# Reviewing a minibinder against a SlyX homolog

Target, Protein SlyX homolog from Gammaproteobacteria: MNTSDLLNRIDELEIKSQFQEETIDQLNHALTHQQQDILLLKEQVRLLAKRLEDQRQNTDSGISNTIEKPPHY

Starting binder, 72 residues: SLSPKEQIKIHQLGNKYELLGEYEKLLAIAEADKAEAEADGDDIDLADAEENIRIAEENIAYVEKRIERVLA

Structure prediction before any mutation:
């Protein structure tokens, strides 16, 4: 194997490395977006759970609601 | 005036700084969640927030290392 052949193989490896680096970055961007989506969904679940608990407490405690407040049962 | 190799480095650095910003945003969210869990005395949410802080810090360190390799 001569020097020109070695230099060509190094160039090929560098191109492959650049492609792999780009792919890794693209995967990391997708993961960050998925993590943001997971955090949003967790918050939505917490809000729904709070609304259900508030409704149960109003029903259990017998809190009387006026027309100025949303009804809770 | 920029060589092809220099253009590739600039592109790679752009990707890396964008990732760094995304992980820093996730770190800020996790730190806010920790503060809320501490105020509420919620041990389960506190443990979750601390794990998310650890993960974000690891990812920031990883991206910073990749930036250093591009600049080397």

The target site is helical, with acidic Glu21, Glu22 and Asp25 at one end, a polar middle around His29 and Thr32, and basic Lys42 toward the other end. The binder's first helix makes most of the starting contacts, and its second adds salt bridges.

Every structure and binding outcome here is a computational prediction, not an experimental measurement. Each mutant's computed result is compared with that of the parent sequence, the best design so far.

## I8N/L19S

Binder Ile8 rests against target Gln18, and binder Leu19 against target Asp25, Asn28 and His29. The mutant scores far below the parent sequence and is dropped. It yields no reliable pose, so lost nonpolar packing is only a possible explanation.

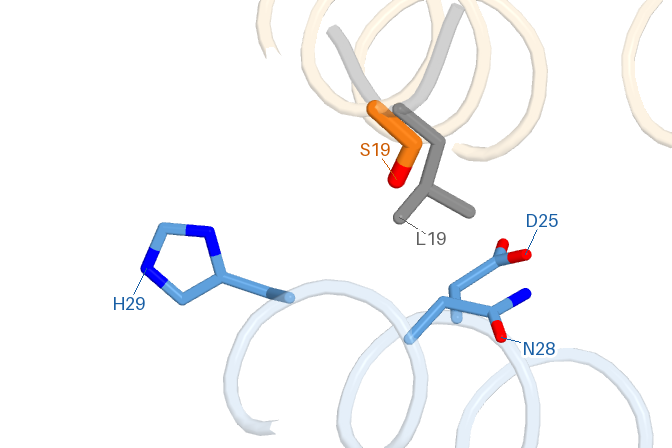
L19S beside target Asp25, Asn28 and His29, with the old side chain gray, the new one orange and target residues blue. Here and below, any dashes link polar atoms that lie close in one sampled model; only those that persist from model to model count as bonds in the text.

## N15H/K16Y/I29L

Binder Asn15 hydrogen-bonds to target Glu22, Lys16 forms salt bridges with target Glu21 and Asp25, and Ile29 grazes target Leu39. The calculation disfavors these replacements. The pose shifts: binder His15 bonds to target Asp25, Tyr16 scarcely reaches the acids, and Leu29 brushes target Gln36. Removing a positive charge from the acidic patch is a likely cost.

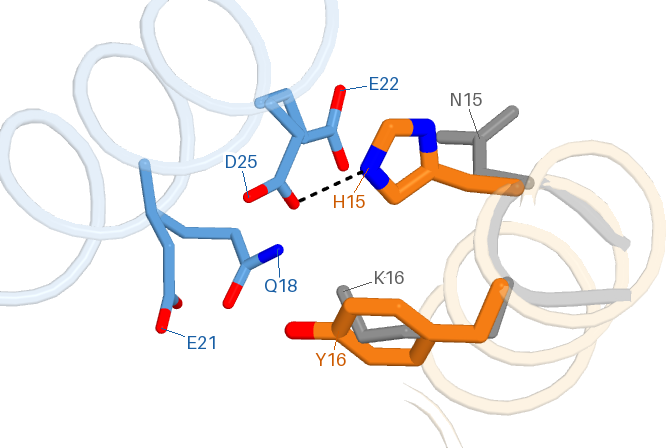
N15H/K16Y near target Gln18, Glu21, Glu22 and Asp25, with the old binder overlaid on the new pose.

## I8R/Y23N

Binder Ile8 and Tyr23 lie against target Gln18 and Thr32, respectively. This pair is strongly disfavored. Both new side chains only skim those partners, and binder Glu22 trades hydrogen bonds with target His29 and Thr32 for one with target Gln36. Either replacement could be responsible.

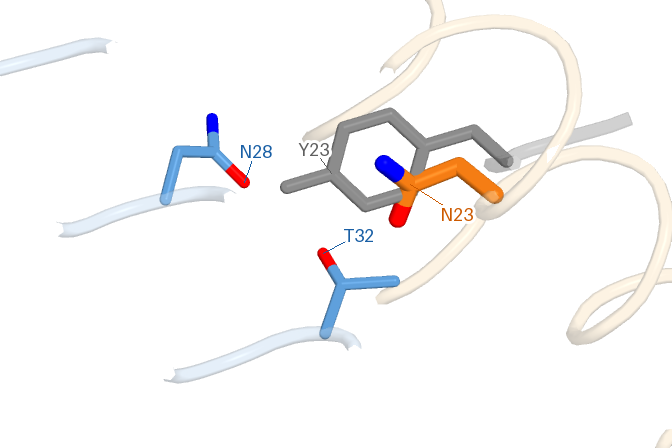
Y23N beside target Asn28 and Thr32.

## N15R/L19I/Y23F

On successive helical turns, binder Asn15, Leu19 and Tyr23 cover the target from Glu22 to Thr32. The result scores below the parent sequence. Binder Arg15 gains a salt bridge to target Glu22, and Phe23 meets target Asn28, Leu31 and Thr32, but Ile19 misses target His29. That loss may outweigh the additions.

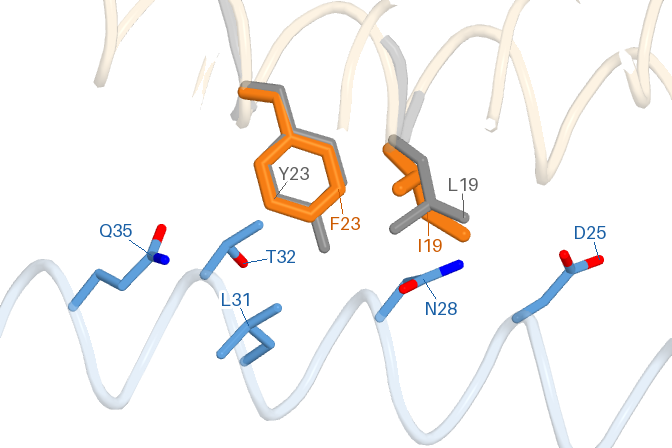
L19I/Y23F near target Asp25, Asn28, Leu31, Thr32 and Gln35, with the old binder overlaid on the new pose.

## Y23N/D33Q

Binder Tyr23 leans on target Thr32, while Asp33, farther along the first helix, has no stable partner. The calculation favors this mutant, which becomes the parent sequence.

Binder Asn23 hydrogen-bonds to target Thr32, and Gln33 contacts target Leu39 and bonds to its backbone. Binder Leu26 also reaches that leucine, and binder Glu22 switches to target Gln36. A neutral amide plausibly suits the leucine's surroundings better than an acid. Y23N is evidently tolerable here, so its earlier result may reflect its pairing with I8R.

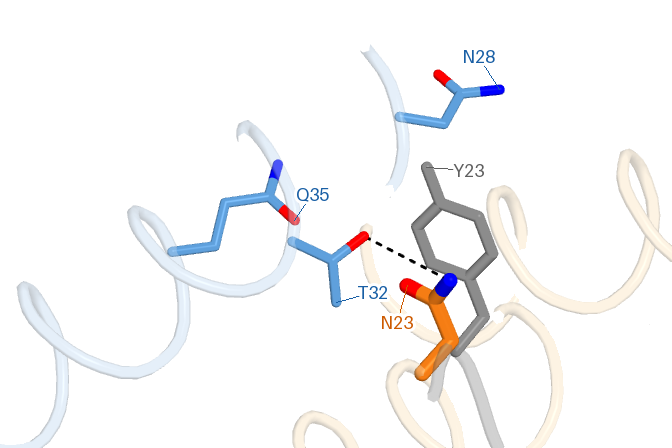
Y23N with target Asn28, Thr32 and Gln35.

## I29M/I55L

Binder Ile29 now touches target Gln36 and Leu39, and Ile55, on the second helix, grazes target Gln35. The mutant scores above the parent sequence, and both replacements are carried forward.

Binder Met29 extends the packing to target Leu40, while Leu55 makes no lasting contact. Binder Asn59 gains a hydrogen bond to target Asn28, though binder Gln33 loses its bond to the target backbone. Methionine's flexible reach across the leucines is the likelier benefit, but it is not tested alone.

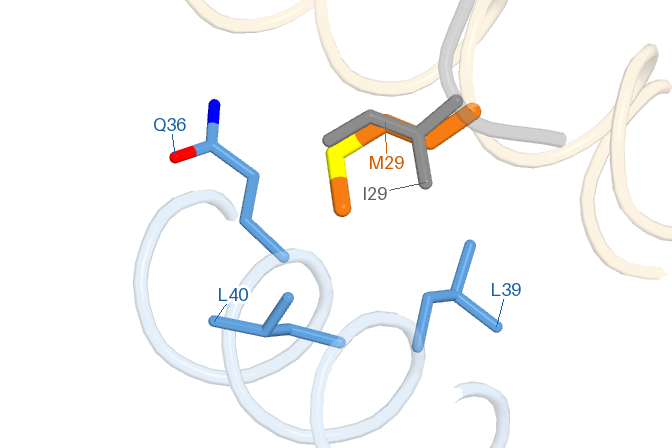
I29M with target Gln36, Leu39 and Leu40.

## E18L/D48T/Y62A

Binder Glu18 hydrogen-bonds to target His29, Asp48 pairs with target Lys42, and Tyr62 brushes target Ile24 and Asn28. The mutant falls far below the parent sequence. Binder Leu18 and Ala62 have no steady partners, and Thr48 hardly reaches the lysine. Giving up a hydrogen bond and a salt bridge together probably contributes.

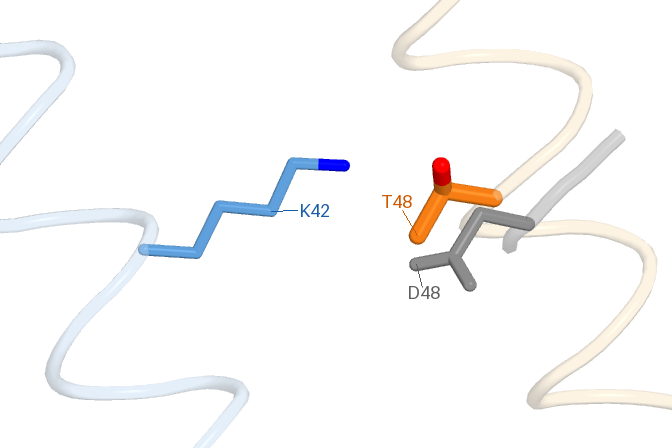
D48T beside target Lys42.

## L19F/D45E

Binder Leu19 sits among target Asp25, Asn28 and His29, whereas binder Asp45 has no consistent contact. This combination is disfavored. Binder Glu45 gains a salt bridge to target Lys42, but Phe19 retains only target Asn28. The aromatic ring may fit this spot poorly.

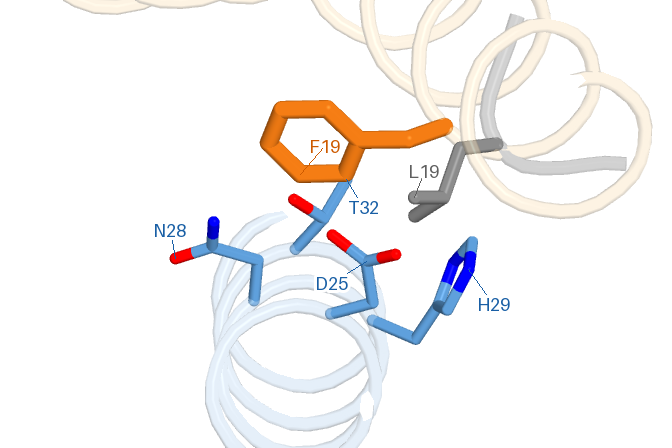
L19F among target Asp25, Asn28, His29 and Thr32.

## N23Q/M29I/Q33D

Binder Asn23 bonds to target Thr32, Met29 spans target Gln36, Leu39 and Leu40, and Gln33 skims target Leu39 and Lys42. The calculation places the mutant below the parent sequence. Binder Gln23 bonds to target Thr32 and Gln35, but Ile29 only grazes target Leu39 and binder Asp33 has no stable contact. The extra hydrogen bond apparently cannot offset the lost packing.

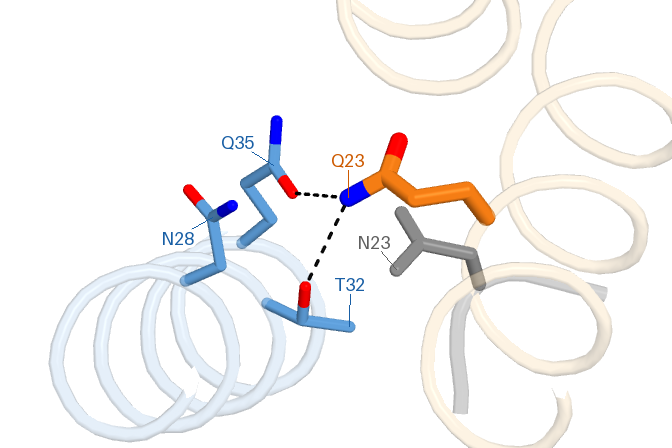
N23Q with target Asn28, Thr32 and Gln35.

## E22R/D45G

Binder Glu22 hydrogen-bonds to target Gln36 through both side chain and backbone, while binder Asp45 lacks a steady partner. The mutant is heavily disfavored, and no dependable pose emerges. Charge reversal could disrupt the central bonds, and glycine could destabilize the second helix.

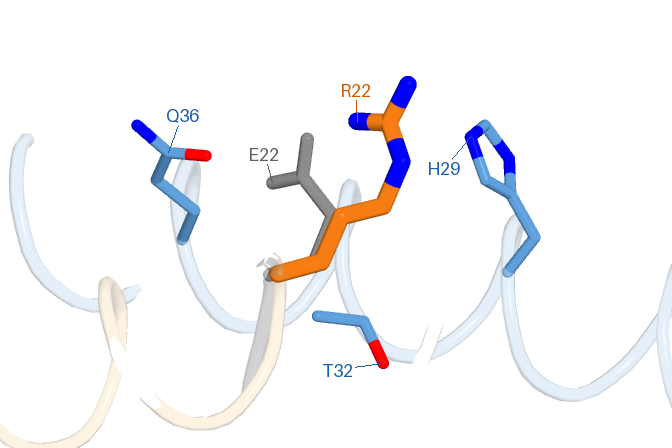
E22R near target His29, Thr32 and Gln36.

## K16I/K25Q

Binder Lys16 bridges target Glu21 and Asp25, and binder Lys25 rests on target Gln36. Replacing both scores far below the parent sequence. Binder Ile16 and Gln25 keep only glancing contacts. As with K16Y, the acidic patch loses a countercharge, which is the likeliest cause.

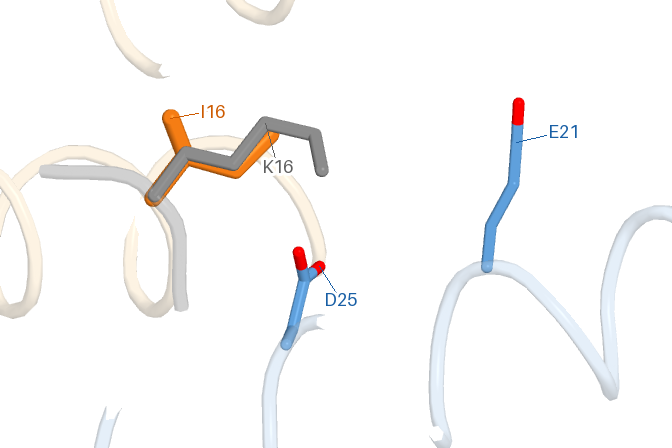
K16I facing target Glu21 and Asp25.

## E18S/L19F

Binder Glu18 and Leu19 both contact target His29, the leucine also touching target Asp25 and Asn28. The calculation strongly disfavors this pair. Binder Ser18 scarcely reaches the histidine, and Phe19 loses target Asp25. Serine is probably too short to keep the glutamate's hydrogen bond, and phenylalanine again seems an awkward fit.

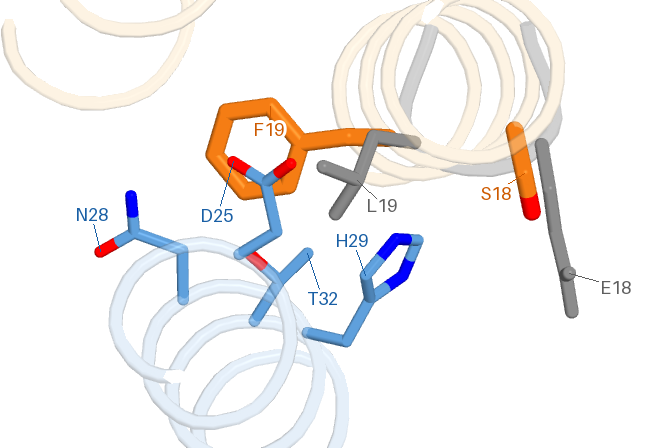
E18S/L19F beside target Asp25, Asn28, His29 and Thr32.

## N15D/L19Y

Binder Asn15 bonds to target Glu22, one turn from where binder Leu19 meets target Asp25, Asn28 and His29. This mutant also lands far below the parent sequence. Binder Asp15 disengages, Tyr19 keeps only target His29, and binder His11 loses its bond to target Glu22. Repulsion between acids and the bulk of tyrosine may both contribute.

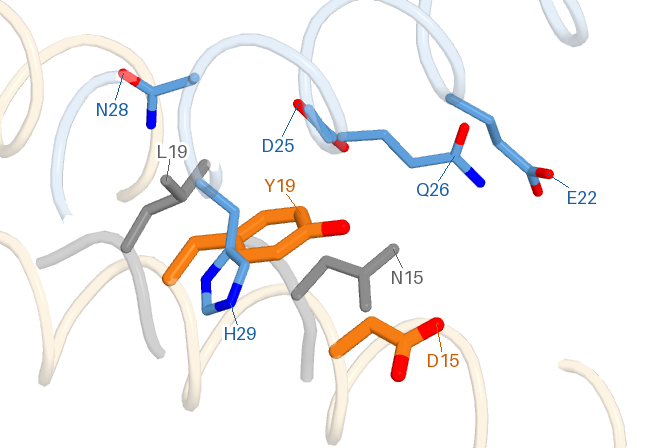
N15D/L19Y near target Glu22, Asp25, Gln26, Asn28 and His29.

## L19I/M29I

Binder Leu19 contacts target Asp25, Asn28 and His29, and binder Met29 covers target Gln36, Leu39 and Leu40. The two isoleucines are disfavored by the calculation. Binder Ile19 keeps the same partners, but Ile29 retains only target Leu39. Shorter reach at position 29 is the more visible explanation, although branching near the backbone at 19 may also matter.

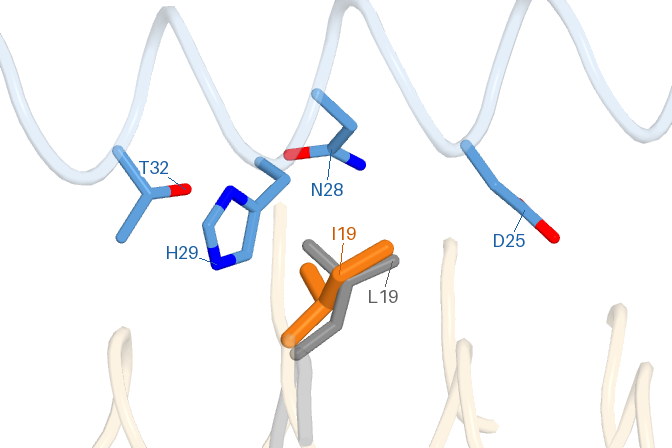
L19I among target Asp25, Asn28, His29 and Thr32.

## L19N/N23L/E36Q

Binder Leu19 lies against target Asp25, Asn28 and His29, binder Asn23 bonds to target Thr32, and binder Glu36 forms a salt bridge with target Arg46. The mutant scores above the parent sequence and takes its place.

Binder Asn19 hydrogen-bonds to the backbone of target Asp25 while still touching His29. Binder Leu23 rests on target Thr32, and binder Gln36 stays against target Arg46 without the salt bridge. Binder Asp45 now pairs with target Lys42, and binder Tyr62 meets target Ile24. Asparagine may suit position 19 because it resembles leucine in size and branching while adding a hydrogen-bond donor, though no replacement can be credited alone.

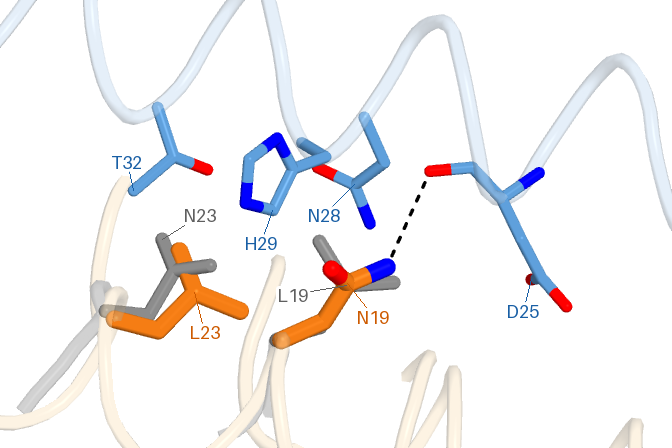
L19N/N23L with target Asp25, Asn28, His29 and Thr32.

## Q12Y/E18T/A30F

Binder Gln12 lightly touches target Gln18, Glu21 and Asp25, while binder Glu18 and Ala30 graze target His29 and Leu39, respectively. These replacements are strongly disfavored. With no trustworthy pose, contacts cannot explain the result, though two new aromatic rings might crowd the interface.

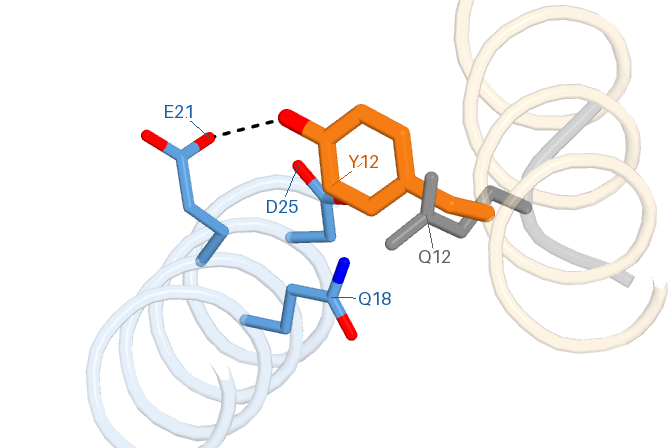
Q12Y near target Gln18, Glu21 and Asp25.

## The resulting design

The best design scores far above the start and has a confidently predicted interface. Relative to the starting binder, it carries L19N/Y23L/I29M/D33Q/E36Q/I55L.

Final sequence: SLSPKEQIKIHQLGNKYENLGELEKLLAMAEAQKAQAEADGDDIDLADAEENIRLAEENIAYVEKRIERVLA

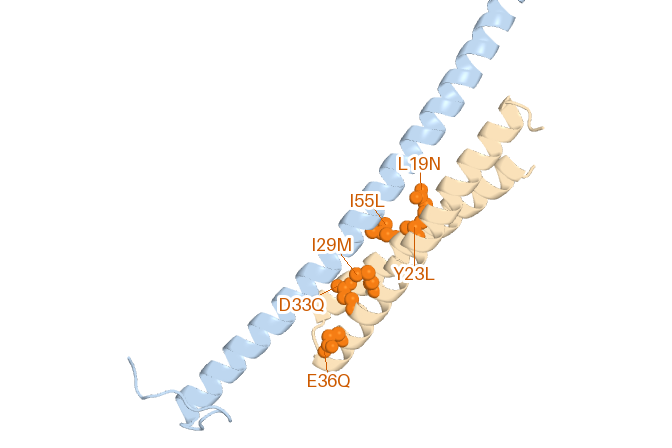
The final complex, with the target pale blue, the binder pale orange and side chains that differ from the start as orange spheres.

## What the predictions favor

The predictions favor a binder that follows the target's chemistry from acidic to basic, although every preference is inferred from combined replacements. At the acidic end, binder Lys16 and Arg66 supply positive charge for target Glu21 and Asp25, while binder His11 and Asn15 hydrogen-bond to target Glu22.

In the middle, the favored designs place asparagine or leucine at binder position 19, against target Asp25 and His29, and leucine or asparagine at 23, against target Thr32. The best pairing is binder Asn19 with Leu23. Binder Glu22 bonds to target Gln36, and binder Leu26 and Met29 provide nonpolar packing from target Thr32 to Leu39. At the basic end, binder Asp45 and Asp48 pair with target Lys42, and binder Asp40 with target Arg46.

The calculation disfavors mutants that replace binder Lys16 with an uncharged residue, put an acid at 15 or arginine at 22, or return Met29 to isoleucine. It also disfavors every mutant with serine, isoleucine or an aromatic ring at 19, even when a new salt bridge appears elsewhere.